# Mutating a nanobody against a HicA family toxin

The target is a bacterial addiction module toxin of the HicA family: MKARALLARIRTKRQNVRFSDFVALIEALGFTFDRQRGSHRAYRHPCGAVLNIQESGGEAKSYQVVQLLQAVDAYGLTLK

The starting binder is a 125-residue nanobody (VHH): EVQLQASGGGFVQPGGSLRLSCAASGYTLSIFNVGWFRQAPGKEREFVSAIRGGDSTETYYADSVKGRFTISRDNSKNTVYLQMNSLRAEDTATYYCAPAPKVRGRFSAAGANYWGQGTQVTVSS

The site of interest has two parts. One is the target's stretch from Arg44 to Leu51, two strand segments joined by a loop at Pro46 and Cys47. The other is a helical surface made of Gln67, Gln70, Ala71, Asp73, Ala74 and Tyr75. Numbering runs sequentially along each chain, without an antibody scheme.

Nothing here has been assayed: all structures and effects on binding are model predictions. Each step mutates the incumbent, meaning the best design so far. That is initially the starting nanobody, which cannot be placed confidently on the target.

## Step 1: Asn33Gln

This mutation lengthens an amide side chain in the binder's CDR1, where Asn33 has no reliable contacts yet. The variant is predicted to keep about the same affinity, so the incumbent stays. Its placement remains uncertain, and the extra reach brings no evident benefit.

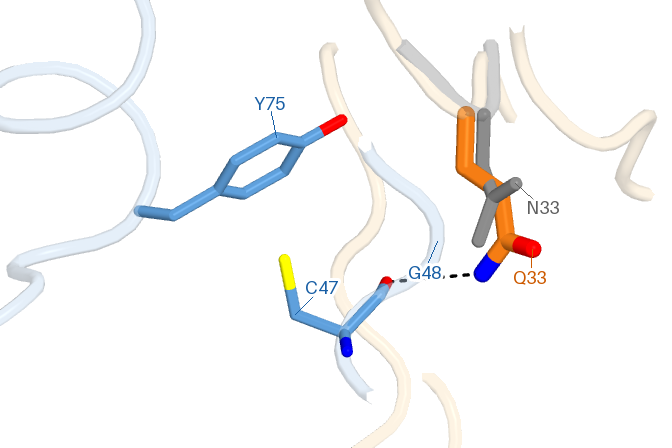
Asn33Gln near the target's Cys47, Gly48 and Tyr75, with the old side chain gray, the new one orange and target residues blue. Throughout, dashed lines are the polar contacts of just the one model drawn; the text goes by what most predictions agree on, which may be fewer bonds.

## Step 2: Gly53Val and Pro99Tyr

Two residues grow, Gly53 in CDR2 and Pro99 in CDR3, neither with known partners. With both mutations, the binder is modelled to bind more loosely, and they are dropped. There is still no dependable pose. Replacing glycine or proline can alter a loop's shape, but either change could be responsible.

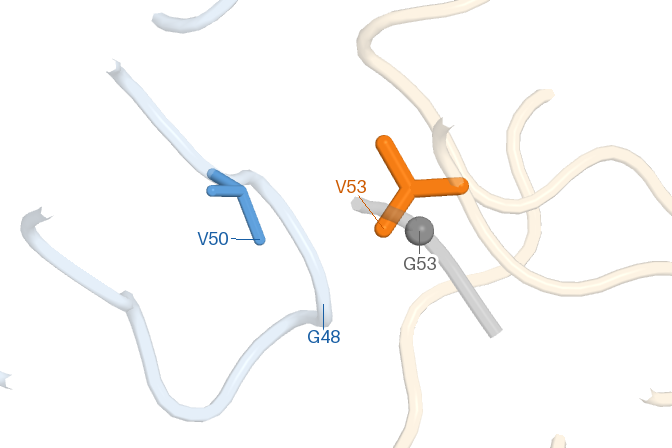
Gly53Val beside the target's Gly48 and Val50.

## Step 3: Phe32Tyr

A hydroxyl is added to Phe32 in CDR1, whose contacts are also unresolved. The variant is expected to fall short of the incumbent and is set aside. It too lacks a settled pose, so a shortage of room for the larger, more polar ring is only a guess.

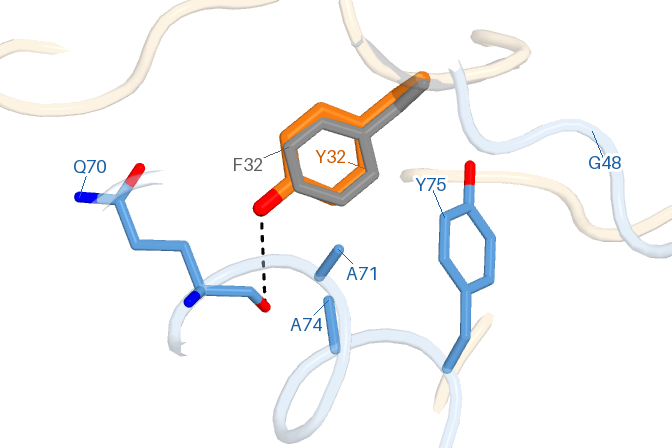
Phe32Tyr with the target's Gln70, Ala71, Ala74 and Tyr75.

## Step 4: Ile31Asp and Asn33Pro

CDR1 receives a negative charge at 31 and a proline at 33, where neither original residue has an established contact. The predicted hold is looser than the incumbent's, and the pair is rejected. No trustworthy complex emerges. Losing a hydrophobic side chain could hurt, as could losing a backbone NH to proline.

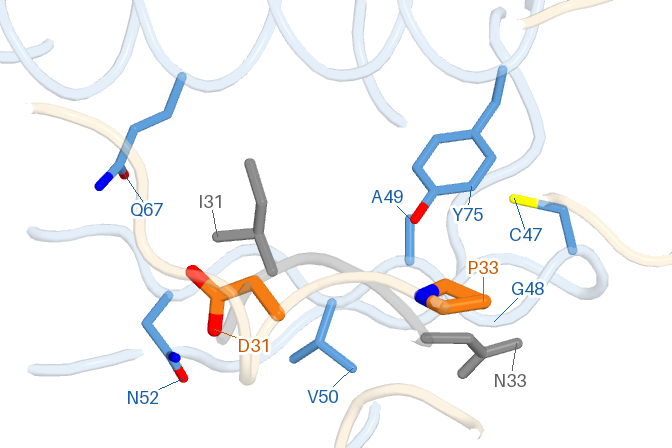
Ile31Asp and Asn33Pro near the target's Cys47, Gly48, Val50, Gln67 and Tyr75.

## Step 5: Asn33Gly

Here Asn33, still without assignable partners, loses its side chain entirely. The variant loses computed affinity and is discarded. Its position on the target is unclear, but since glutamine was tolerated, a polar side chain may be useful here, or glycine may make the loop too flexible.

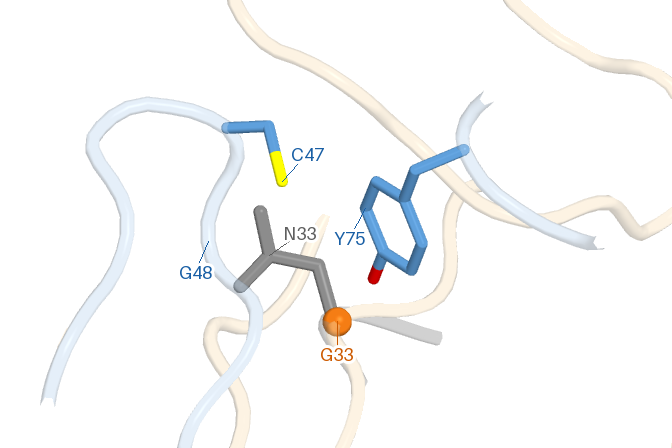
Asn33Gly with the target's Cys47, Gly48 and Tyr75.

## Step 6: Thr28Gln

Thr28 in CDR1, with no dependable contacts so far, becomes a longer polar residue. The binder is predicted to bind about as before, leaving the incumbent in place. The pose stays unresolved, so there is no structural explanation to offer.

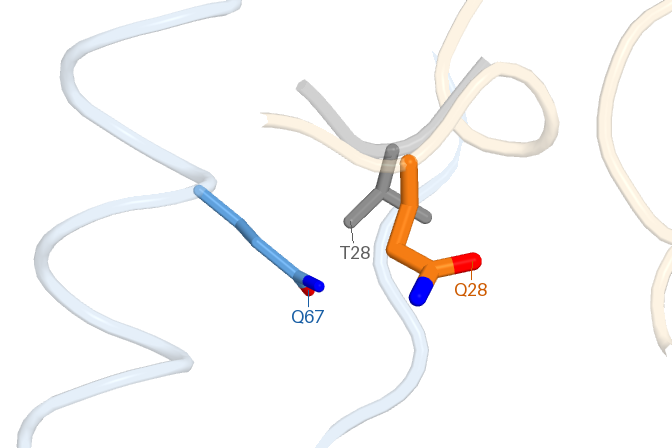
Thr28Gln next to the target's Gln67.

## Step 7: Pro101Leu

In CDR3, leucine replaces Pro101, whose partners are unknown. The variant is expected to surpass the incumbent, and it takes over.

There is now a confident pose, with Leu101 resting against the target's Cys47 and Tyr75. A longer nonpolar side chain plausibly suits these neighbors, and removing proline may also free the loop to fit.

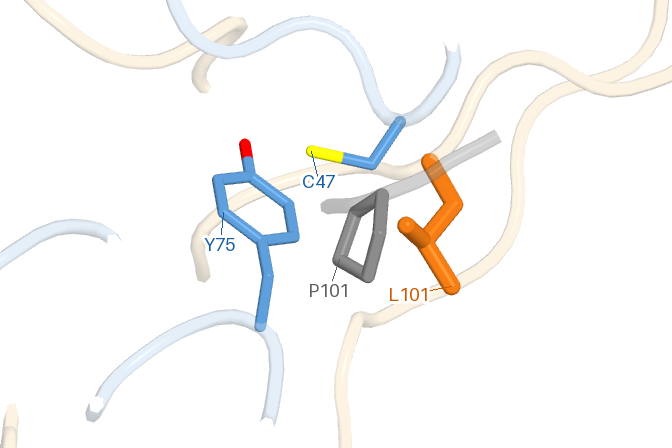
Pro101Leu beside the target's Cys47 and Tyr75.

## Step 8: Tyr27Gly and Leu101Thr

Tyr27 in CDR1 lies against the target's Gln70, and Leu101 against Cys47 and Tyr75. With both made smaller, the modelled hold is neither firmer nor looser, so the incumbent stays.

Gly27 only grazes Gln70, while Thr101 keeps the Tyr75 contact and hydrogen-bonds to the Cys47 backbone. The binder's Val2 now meets Gln70 and its Thr28 hydrogen-bonds to Gln67, but its Tyr114 loses a hydrogen bond to the target's Ala74 backbone. These gains and losses may roughly cancel.

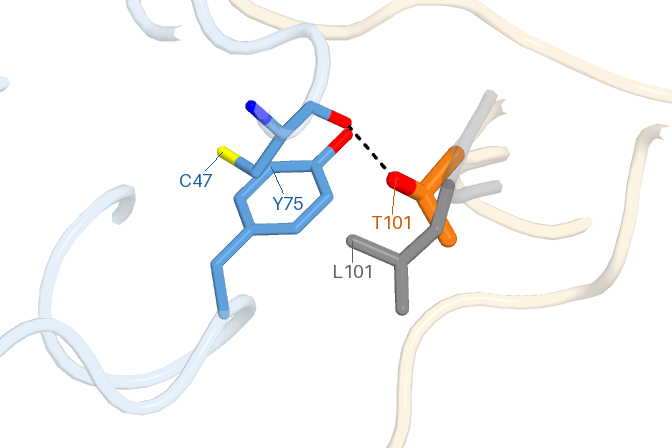
Leu101Thr with the target's Cys47 and Tyr75.

## Step 9: Asn33Ser

Asn33, which now sits against the target's Gly48, is shortened to serine. The variant essentially keeps its predicted affinity and is not adopted.

Ser33 still touches Gly48 and hydrogen-bonds to its backbone through both side chain and main chain. Its backbone also bonds to the target's Tyr75. Extra hydrogen bonds need not add strength, perhaps because they replace bonds to water.

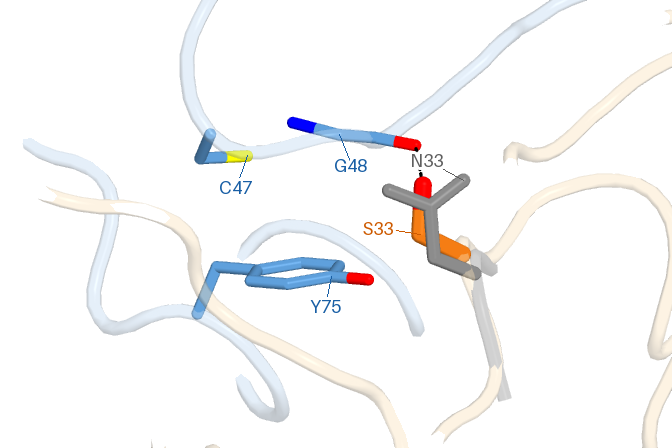
Asn33Ser near the target's Cys47, Gly48 and Tyr75.

## Step 10: Ile31Val and Phe32Val

Two CDR1 residues become valine. Ile31 makes a backbone-to-backbone hydrogen bond with the target's Val50 and contacts Gln67 and Ala71, while Phe32 leans on Ala74 and Tyr75. With both mutations, the binder is computed to bind far more tightly, making this the new incumbent.

Val31 preserves the isoleucine's contacts. Val32 gives up Ala74 but keeps Tyr75, and the binder's Asn33 gains a hydrogen bond to the Cys47 backbone. Compact, beta-branched residues may seat CDR1 better between strand and helix. That would fit the poor showing of Phe32Tyr, though neither valine is tested alone.

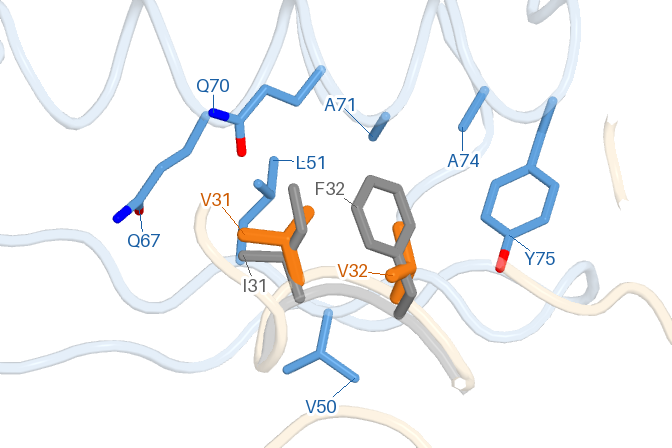
Ile31Val and Phe32Val among the target's Val50, Gln67, Ala71, Ala74 and Tyr75.

## Step 11: Thr28Val

Thr28 touches and hydrogen-bonds to the target's Gln67, and its backbone bonds to Gln70. Valine keeps the shape but swaps hydroxyl for methyl. The variant is expected to fall short of the incumbent and is dropped.

Val28 retains the Gln67 packing and the Gln70 bond, but the hydrogen bond to Gln67 disappears. The binder's Val31 also loses touch with Ala71. The hydroxyl probably helps anchor the loop, consistent with polar glutamine being tolerated earlier, albeit in a design without a clear pose.

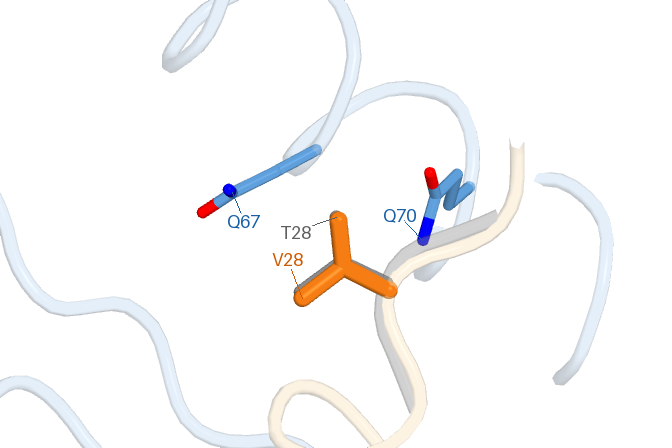
Thr28Val with the target's Gln67 and Gln70.

## Step 12: Gly54Ala

A methyl group is added to Gly54 in CDR2, which only brushes the target's Val50. The predicted hold is far looser, and the incumbent stands.

Ala54 makes no lasting contact with the target. Losing so faint a contact hardly explains the drop. The loop may need a backbone conformation that favors glycine, or may have no space for a side chain.

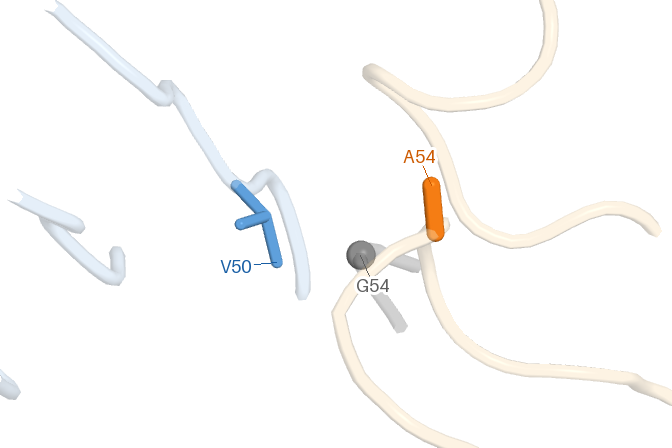
Gly54Ala next to the target's Val50.

## Step 13: Val31Asp and Ala110Gly

Val31 pairs with the backbone of the target's Val50 and packs against Gln67 and Ala71. Ala110 in CDR3 touches Tyr75. The double variant loses a great deal of modelled affinity and is rejected.

It can no longer be placed with confidence. Burying a carboxylate in an uncharged packing site is a likely cost, and step 4 also fared poorly with Asp31. Both times another mutation came along, however, and Gly110 could contribute by removing a contact and loosening CDR3.

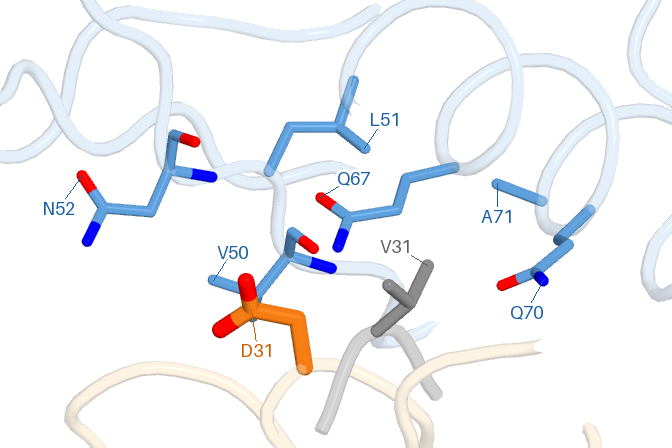
Val31Asp laid onto the earlier design's pose, near the target's Val50, Gln67 and Ala71.

## Step 14: Leu101Lys

Leu101, in contact with the target's Cys47 and Tyr75, becomes lysine. The binder is predicted to bind more tightly, and this variant becomes the incumbent.

Lys101 keeps only Tyr75 and forms no salt bridge. The binder's Ala110 gains contact with the target's Ala74, while hydrogen bonds from the Gly26 backbone to Gln70 and from Tyr114 to the Ala74 backbone are lost. These contacts do not clearly explain the gain. Lysine's long carbon chain may cover the tyrosine while leaving its charged tip in water.

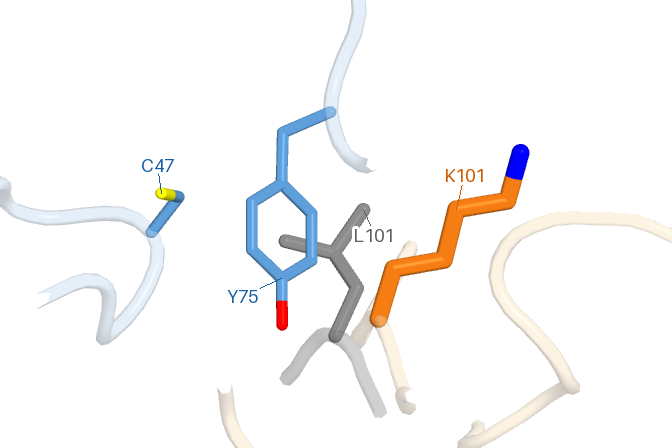
Leu101Lys beside the target's Cys47 and Tyr75.

## Step 15: Ser56Glu and Ala110Lys

Ser56 in CDR2 makes glancing contact with the target's Arg44, and Ala110 sits against Ala74. Given both charged replacements, the variant is expected to fall far short of the incumbent, so neither is kept.

Glu56 forms a salt bridge with the target's Arg35, while Lys110 has no stable partner. Lysine may be too large for the alanine's place, or the new bridge may favor a poorer pose. Either way, a salt bridge does not guarantee improvement.

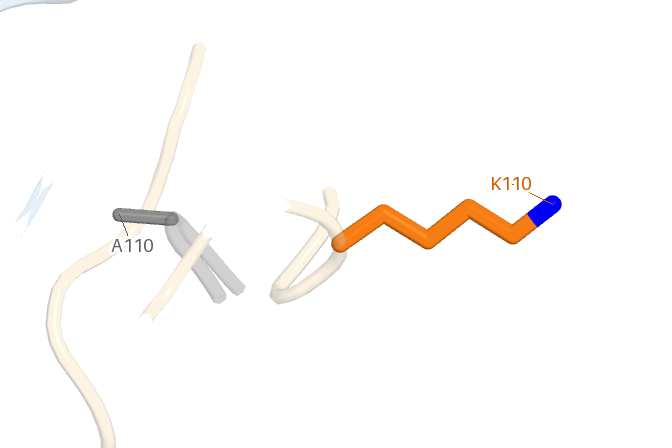
Ala110Lys with the old binder laid onto the new pose, and no target residue close enough to draw.

## Step 16: Tyr27Thr

Tyr27, lying against the target's Gln70, is reduced to threonine. The computed hold is far looser, and the mutation is dropped.

The complex loses its well-defined pose. Lost ring packing is an incomplete explanation, since glycine was tolerated in step 8, alongside Leu101Thr and before the valines arrived. The current loop may depend more on tyrosine, or threonine's branching may distort it.

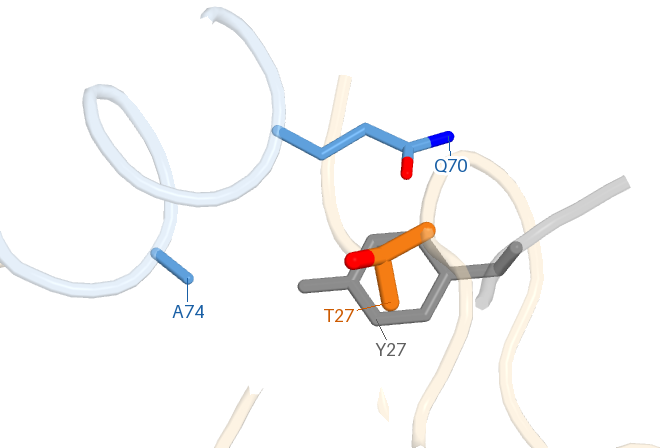
Tyr27Thr with the target's Gln70 and Ala74.

## The resulting design and what the target wants

The best design overall comes from step 14 and carries Ile31Val, Phe32Val and Pro101Lys. It has a confidently modelled interface and is predicted to bind far better than the starting nanobody.

Its sequence is: EVQLQASGGGFVQPGGSLRLSCAASGYTLSVVNVGWFRQAPGKEREFVSAIRGGDSTETYYADSVKGRFTISRDNSKNTVYLQMNSLRAEDTATYYCAPAKKVRGRFSAAGANYWGQGTQVTVSS

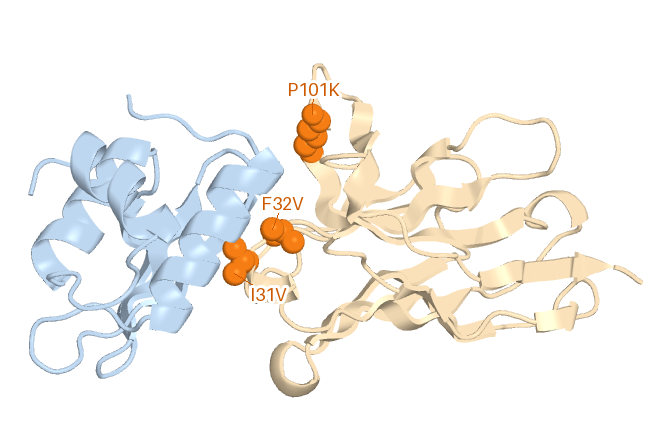
The final complex, with the target pale blue, the binder pale orange and side chains that differ from the start shown as orange spheres.

The predictions favor a binder that pairs with the target's exposed backbone while packing against the neighboring helix. The binder's Val31 and Gly53 make main-chain bonds with the target's Val50 and Gly48, and Asn33 bonds to the Cys47 backbone. The target's Tyr75 is the hub, packed by the binder's Val32 and Lys101 and hydrogen-bonded by Asn33 and the Ala100 backbone. Farther along the helix, the binder's Ala110 and Tyr114 cover Ala74, Tyr27 meets Gln70, and Thr28 bonds to Gln67 and Gln70.

The favored binder side chains are compact hydrophobics at 31 and 32 together, a hydrogen-bonding group at 28, a polar residue at 33, and leucine or preferably lysine at 101. Tyr27 and Gly54 are best kept, and alanine is the safest choice at 110.

As single changes, the predictions disfavor threonine at 27, valine at 28, tyrosine at 32, glycine at 33, alanine at 54 and the original proline at 101. Aspartate at 31 and both replacements at 110 are suspect too, although they appear only in paired mutations.